# A nanobody interface with a MarR family regulator

## The starting design and its pose

The starting design is a 112-residue nanobody (VHH) modelled against a largely helical surface of a MarR family transcriptional regulator from Cupriavidus. All structures and changes in binding described here are computed, not measured.

Target sequence: MHAAALALGLAIQRAHAGLRLKLDDELGRRHGIGLTDFALLDHLDSSGGQSALAELMTPLGLQRSAVLKRVLTLEKIGLVARCGLGTSRSVALRPAARAVVSMARETVASICAGAATTLGPSDMDALPAALRTFAAAPGLRLA

Starting nanobody: EVQLVESGGGLVQAGGSLRLSCVASGITIEGLPLAWYRQPPGNERDWVATITEEGTDYADSVKGRFTVSRDNAKNTLYLQMNSLEPEDTATYYCWDWNNIIWGQGTLVTVSS

A model of the two together, with the target as the first chain:
């Protein structure tokens, strides 16, 4: 049990590290953004184009200060705008961001499809559900 | 090969106007999300203006003074810059969000 759990955790870490490196590189070259930037923009687009800054922490797996750093970078390049006051600030997509998200989704999907060609059909069906179950485990929550 | 070539920069006195051009080749710009950025000496590139199918958008620092437009027949993006200030001194670049290319830039210097 402990050895198998350790092996699972290390496999997830290694798979994520490789994917992150590839996606950061490709998104940077193709769209001028990183993977975390894409996840932020994608979340905003799926949330009606706007979200409170505090609500971005969980989907990104980031503390507030790290989220703010990404928002400021995206604001500087014209993809988002901050609204509201102080700690109640929200973040909204600027018009160009919808086009960028659409193109970046295609890039991410293409790279992931290429990586997934080494998986069998049963793994493709089962792995996302297993990983969602693992990620939702109470033991991974911070106190 | 996709290329963007900026022109129209130069030296102008504060309060003056310039019109920048960005001629595209290897792509058709109609329908593409395009932008102008600028890089002041010794600083990072900053977003200036965007044009999409749905309209235009501007950074607060240039709103009301700058106008982005395009001429699809000439495959050219424009930036009309009015009421120029010394703080507008920068190298101006056009940007294509679809093909992820920068032009070589055109220098605008605004003297006080």
């Amino acid at each position: 049990m402990h050895a198998a759990a350790l092996a699972l955790g290390l496999a997830i870490q290694r798979a994520h590290a490789g994917l992150r490196l590839k996606l950061d590189d490709e998104l940077g070259r193709r769209h001028g953004i990183g993977l975390t930037d894409f996840a932020l923009l994608d979340h905003l687009d799926s949330s009606g184009g706007q979200s409170a800054l505090a609500e971005l922490m969980t989907p990104l797996g980031l503390q507030r200060s790290a989220v703010l750093k990404r928002v400021l970078t995206l604001e500087k390049i014209g993809l988002v705008a901050r609204c509201g006051l102080g700690t109640s600030r929200s973040v909204a997509l600027r018009p160009a961001a919808r086009a960028v998200v659409s193109m970046a989704r295609e890039t991410v999907a293409s790279i992931c499809a290429g990586a997934a060609t080494t998986l069998g059909p049963s793994d493709m069906d089962a792995l996302p559900a297993a990983l969602r179950t693992f990620a939702a485990a109470p033991g991974l929550r911070l106190a | 090969e996709v290329q963007l070539v900026e022109s129209g920069g130069g030296l102008v006195q504060a309060g003056g106007s310039l019109r920048l051009s960005c001629v595209a080749s290897g792509i058709t710009i109609e329908g593409l999300p395009l932008a102008w950025y600028r890089q002041p000496p010794g600083n990072e590139r900053d977003w200036v203006a965007t044009i999409t199918e749905e309209g235009t958008d501007y950074a607060d620092s240039v709103k009301g003074r700058f106008t982005v437009s395009r001429d699809n027949a000439k495959n050219t993006l424009y930036l009309q810059m009015n009421s120029l200030e010394p703080e507008d001194t920068a190298t101006y670049y056009c940007w294509d969000w679809n093909n992820i290319i920068w032009g070589q830039g055109t220098l605008v210097t605004v003297s006080s």

Residues are numbered sequentially along each chain, without an antibody numbering scheme, and all substitutions are in the binder.

The nanobody uses its framework as well as its loops. Framework residues Y37 and W47 form hydrogen bonds to the target backbone at I77 and K76, respectively. Both lie against target I77, and W47 extends to target G78 and R94. Target K76 also touches binder E44 and forms a salt bridge with binder D46.

In CDR1, P33 rests on target A99. In CDR2, E54 and D57 form salt bridges with target R98 and R94, respectively. In CDR3, W97 lies against target L79 and V100, N98 against target M103, and I100 against target R29, R30 and H31. Each design is compared with the current lead, initially this starting sequence.

## The loops facing target R94, A96 and M103

The D57W substitution is predicted to lower affinity sharply. Binder D57 pairs with target R94, whereas the tryptophan design has no reliable modelled placement on the target. Loss of the negative charge and the bulk of the indole could both contribute.

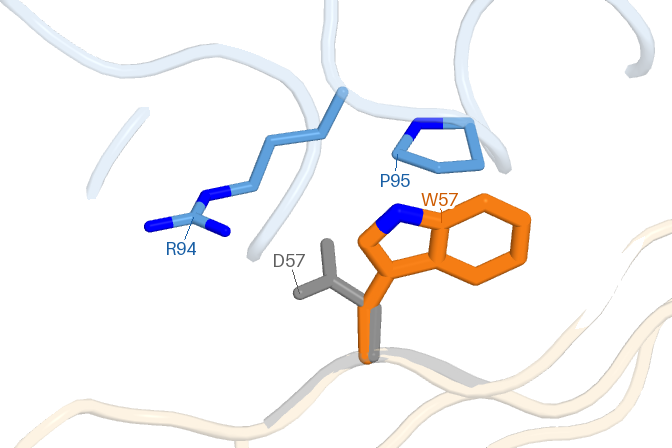
D57W laid onto the earlier pose near target R94 and P95, with the old side chain in gray, the new one in orange and target residues in blue. The close-ups each come from a single predicted structure, whose polar contacts are dashed; the discussion ignores those that don't recur across predictions.

For the N98D variant, predicted binding is about the same as for the current lead. The aspartate keeps the asparagine's contact with target M103 and adds a salt bridge to target R30. The cost of desolvating a new charge may offset the ion pair, and the substitution is not retained.

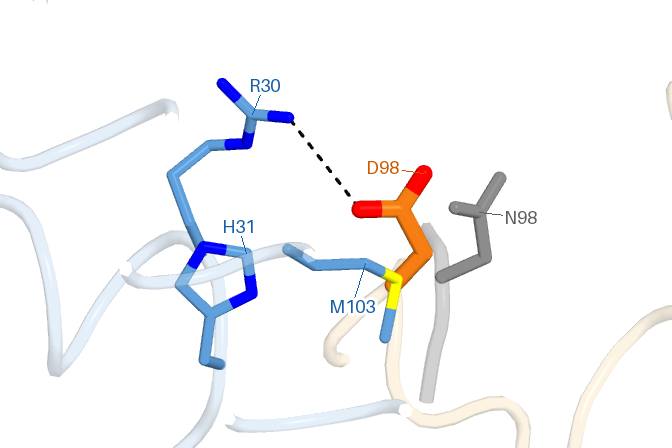
N98D with target R30, H31 and M103.

The computed affinity of the D57T design falls far below that of the current lead. Threonine is small and polar but cannot form the salt bridge to target R94, and no dependable pose emerges. Because a compact replacement also fares badly, the missing carboxylate is a likelier explanation than size alone.

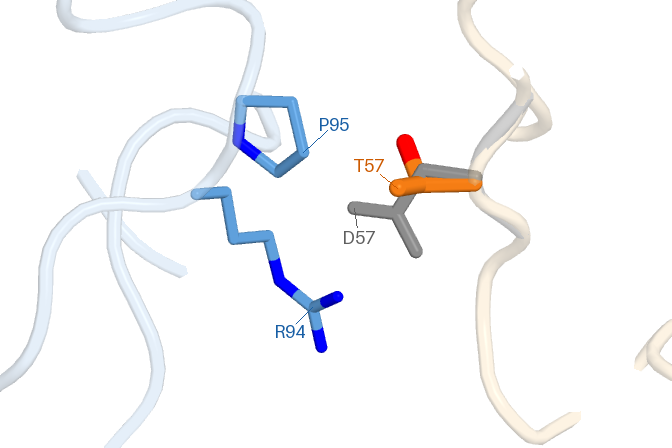
D57T laid onto the earlier pose, with target R94 and P95.

Introducing D57L greatly reduces predicted affinity. Leucine roughly shares the branched shape of aspartate but offers the guanidinium of target R94 only hydrocarbon, and the binder's placement becomes uncertain. Shape appears insufficient without the charge.

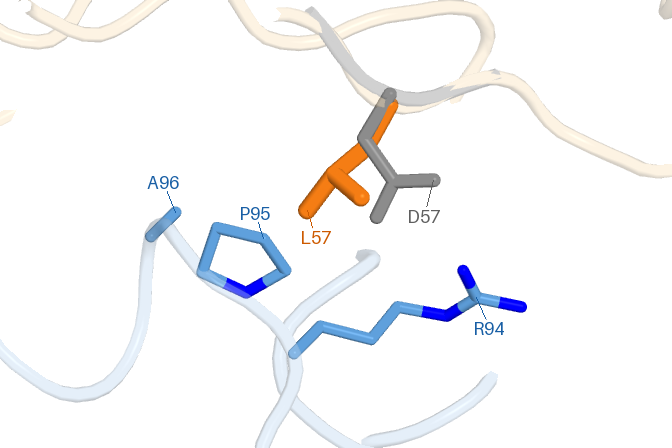
D57L laid onto the earlier pose, with target R94, P95 and A96.

For the T52D variant, the interface is predicted to bind far more weakly. Binder T52 only grazes target A96, yet the aspartate design yields no convincing complex. So slight a contact does not explain the loss; the threonine may instead help to shape CDR2.

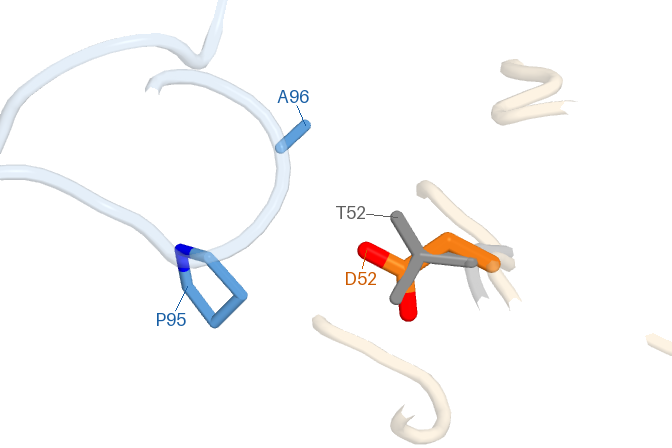
T52D with target P95 and A96.

## CDR3 and the surface around target L79

The predicted affinity conferred by N98Q exceeds that of the current lead. Glutamine contacts target M103 as asparagine does, while binder I100 loses its contact with target R29. The extra methylene may let the amide side chain fit the methionine more comfortably, although the contacts show no clear cause. The N98Q design becomes the current lead.

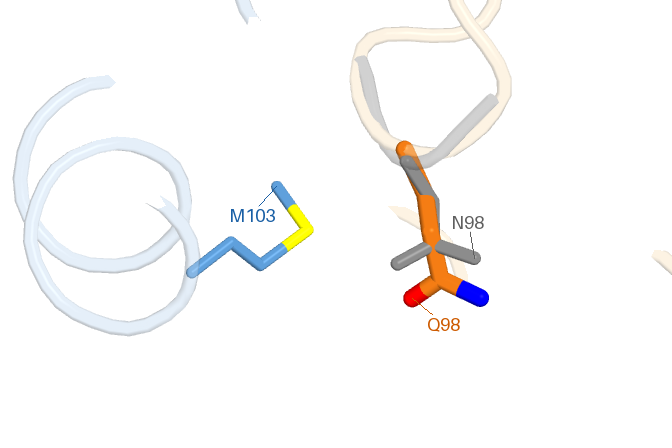
N98Q with target M103.

Adding T50M in CDR2 lowers computed affinity. Threonine touches target A96, whereas the longer methionine also reaches target L79 and A97. Neighbouring contacts shift: binder P33 exchanges target A99 for V100 and M103, binder T52 settles against target A96, and binder D57 loses a contact with target P95. The larger side chain may displace its surroundings at a cost that outweighs the added packing, and T50 is kept.

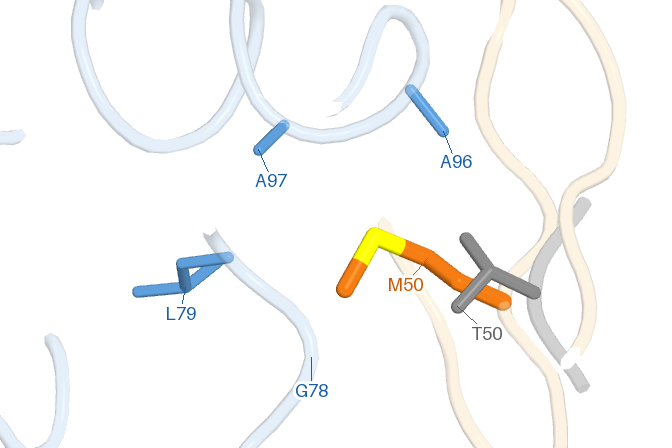
T50M with target G78, L79, A96 and A97.

For the Q98P variant, modelled binding is weaker than for the current lead. Both residues contact target M103, so a change of partner does not account for the result. Proline removes the side-chain amide and restricts the backbone, either of which could suit CDR3 less well.

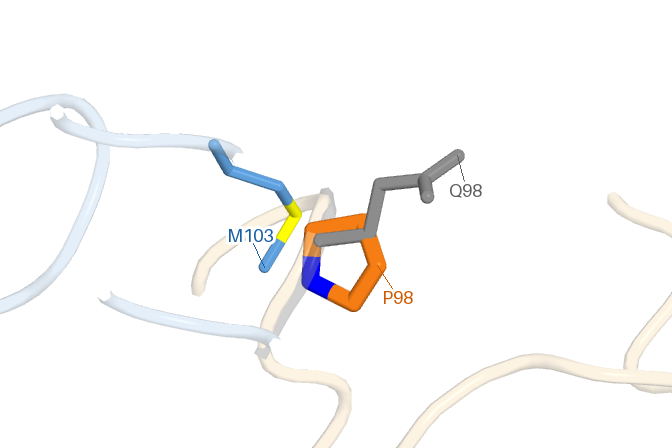
Q98P with target M103.

The affinity expected with I100L surpasses that of the current lead. Isoleucine lies against target R30 and H31, and leucine keeps both while extending to target G32. Moving the branch point away from the backbone plausibly improves the fit without changing size or nonpolar character. The current lead now carries N98Q+I100L.

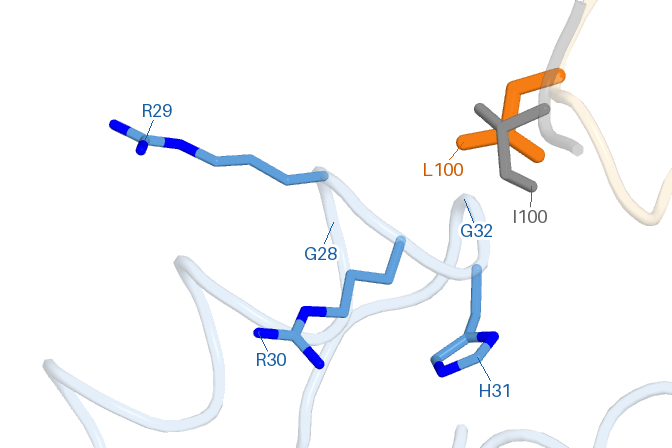
I100L with target G28, R29, R30, H31 and G32.

The W97L substitution causes a large drop in predicted affinity. The tryptophan covers the hydrophobic target residues L79 and V100, and with leucine no well-defined binding mode is found. Leucine is also nonpolar, which suggests that this patch needs the breadth and reach of the indole ring.

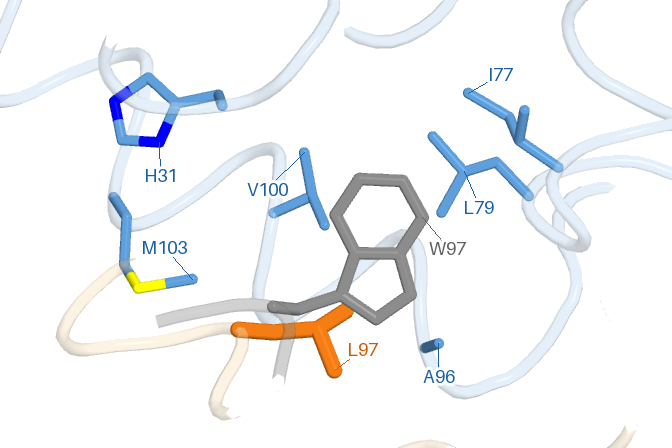
W97L with target H31, I77, L79, A96, V100 and M103.

## CDR1 and CDR2 along target R94 to A99

For the T52H variant, computed binding is much weaker. In the current lead, binder T52 sits against target P95, but the histidine design cannot be placed with any certainty. The imidazole may crowd this site, although the loss with aspartate suggests a more general dependence on threonine's geometry.

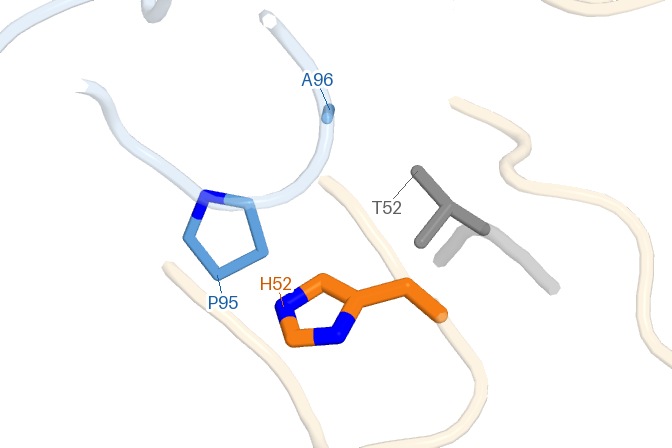
T52H with target P95 and A96.

The predicted affinity of the P33T design roughly equals that of the current lead. Proline contacts target A99, whereas threonine contacts target A96, about one helical turn away. Exchanging one alanine partner for another brings no evident benefit here, and the substitution is not carried forward.

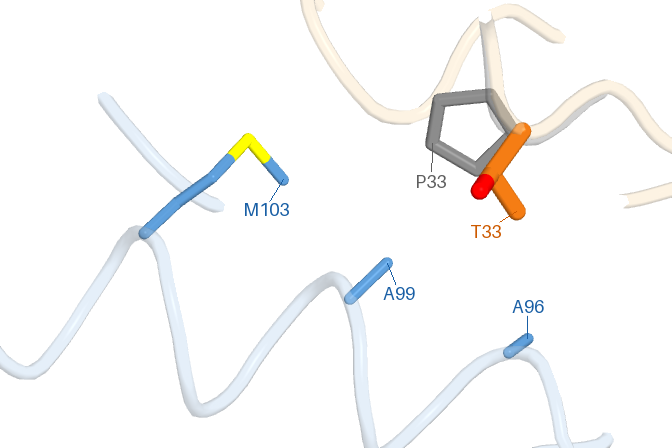
P33T with target A96, A99 and M103.

Introducing D57I is expected to reduce affinity severely. The aspartate forms its salt bridge with target R94 and also touches target P95, while isoleucine leaves the pose unresolved. Aromatic, polar and aliphatic replacements thus behave alike, consistent with a need for the negative charge.

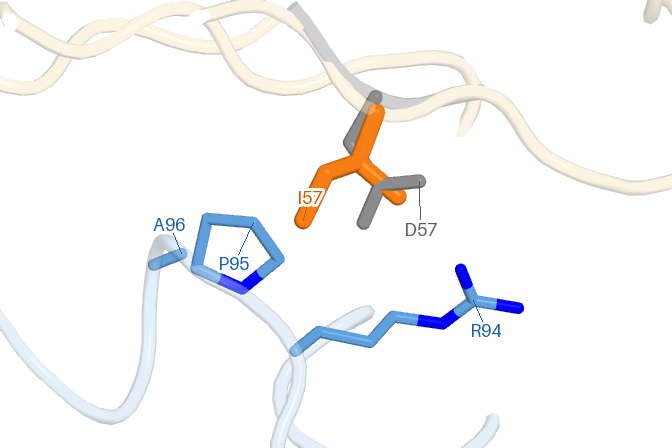
D57I laid onto the earlier pose, with target R94, P95 and A96.

For the E54G variant, the interface is predicted to bind less well. The glutamate's salt bridge to target R98 disappears, and glycine makes no persistent contact with the target. The penalty is smaller than those at binder position 57, suggesting that this ion pair plays a supporting part.

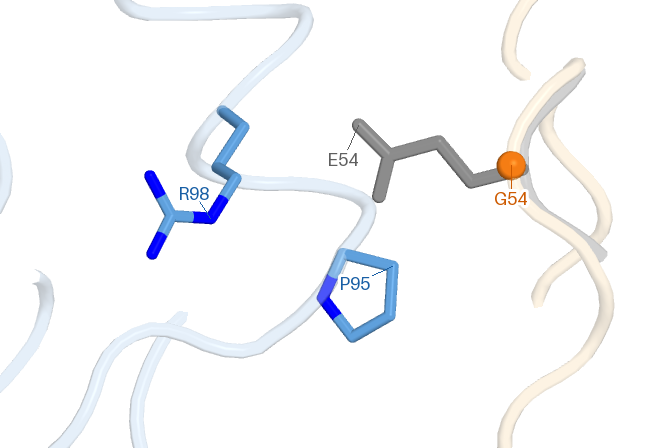
E54G with target P95 and R98.

The modelled affinity with T52G trails that of the current lead by a wide margin. Glycine removes the side chain that meets target P95, and no trustworthy pose remains. Crowding cannot explain this result. Together with the aspartate and histidine designs, it suggests that the small, β-branched threonine supports a particular loop shape or local fit.

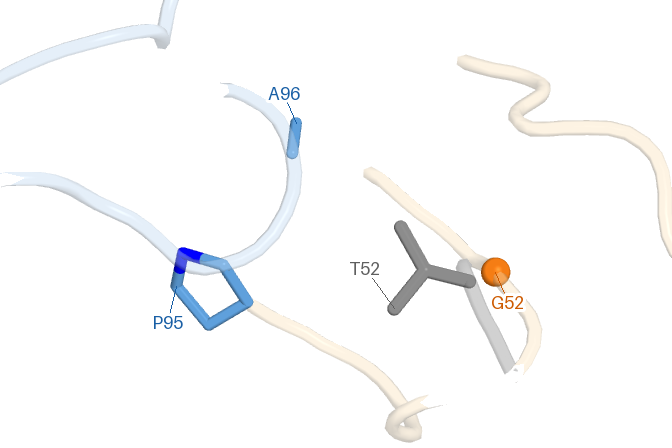
T52G with target P95 and A96.

## The loops facing target R30, R98 and A99

The L100K substitution lowers predicted affinity steeply. Leucine spans target R30, H31 and G32. Lysine still touches R30 and gains a hydrogen bond to its backbone, but loses H31 and G32. Reduced packing and a positive charge near the target's R29 and R30 probably outweigh the new bond.

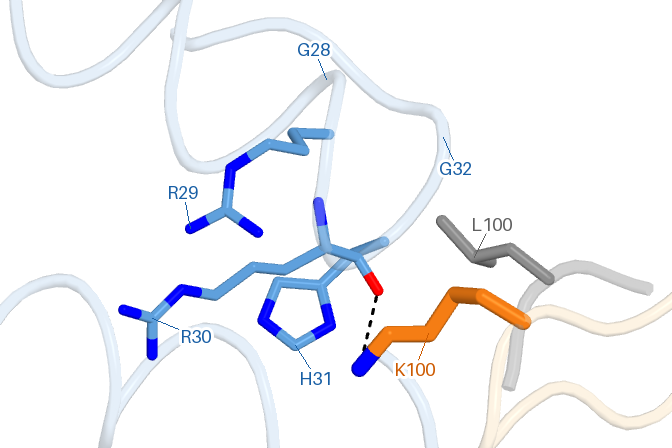
L100K with target G28, R29, R30, H31 and G32.

For the E54R variant, computed binding is weaker than for the current lead. The salt bridge to target R98 gives way to a close approach of like charges. Repulsion may contribute, but glycine also incurs a penalty, so loss of the acidic partner is the simplest shared explanation.

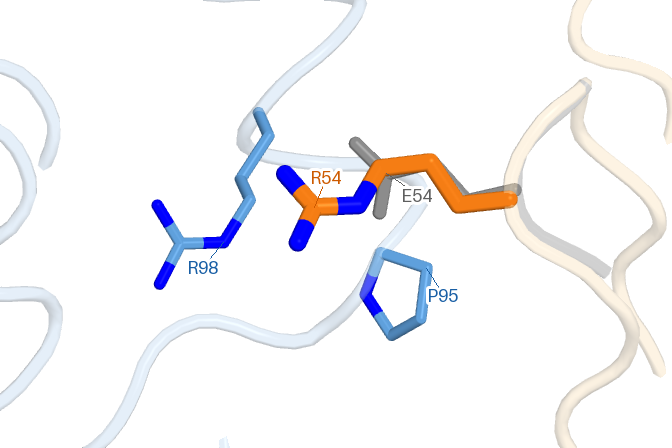
E54R with target P95 and R98.

The predicted affinity conferred by P33L exceeds that of the current lead. Leucine rests on target A96 where proline touches target A99, and binder T52 loses its contact with target P95. Threonine at position 33 also reaches A96 without benefit, so the gain may reflect how the larger, nonpolar leucine fills the space. The substitution is retained.

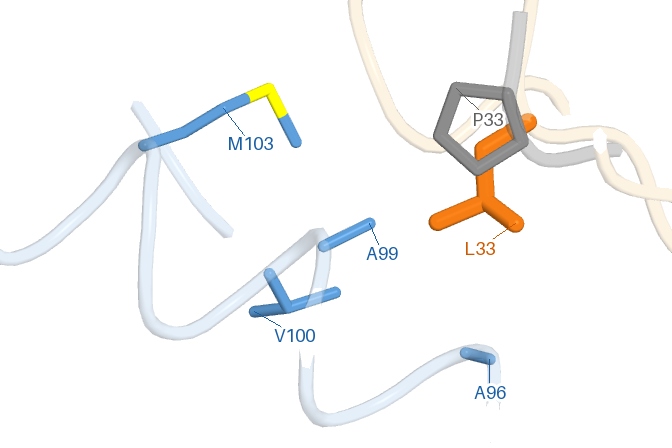
P33L with target A96, A99, V100 and M103.

## The interface as a whole

The best design overall carries P33L+N98Q+I100L. It has a well-defined modelled interface and is predicted to bind far better than the starting nanobody.

Final nanobody: EVQLVESGGGLVQAGGSLRLSCVASGITIEGLLLAWYRQPPGNERDWVATITEEGTDYADSVKGRFTVSRDNAKNTLYLQMNSLEPEDTATYYCWDWQNLIWGQGTLVTVSS

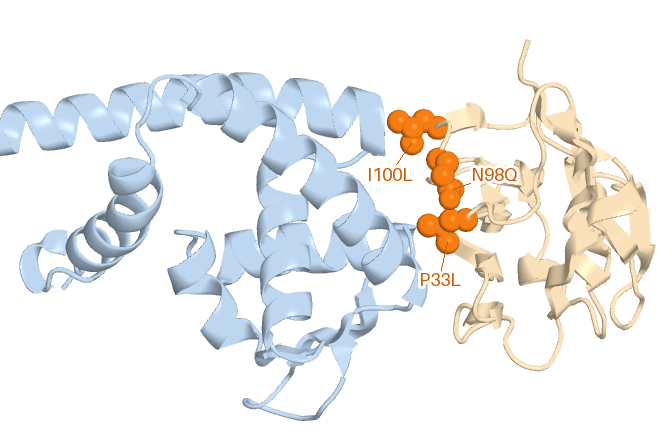
The whole final complex, with the target in pale blue, the binder in pale orange and the side chains that differ from the start as orange spheres.

The predictions favor a binder that keeps aspartate at position 57 opposite target R94, tryptophan at 97 over target L79 and V100, and threonine at 52, whose importance its contacts do not explain. Glutamate at 54 is preferred to glycine or arginine, although its salt bridge to target R98 is not among the main contacts of the final model. Binder framework residues Y37, E44, D46 and W47 keep their contacts around target K76 and I77, but their contribution is untested.

Around these positions, the models favor neutral side chains that fit the local surface: leucine at 33 against target A96, glutamine at 98 against target M103, and leucine at 100 along target R30 to G32. In the binder, they disfavor removing the charge at 57, replacing T52, shrinking W97 to leucine, and introducing methionine at 50, proline at 98 or lysine at 100. An added salt bridge, hydrogen bond or packing contact does not by itself raise predicted affinity. The predicted gains come from modest changes in side-chain shape that leave the charged and aromatic anchors intact.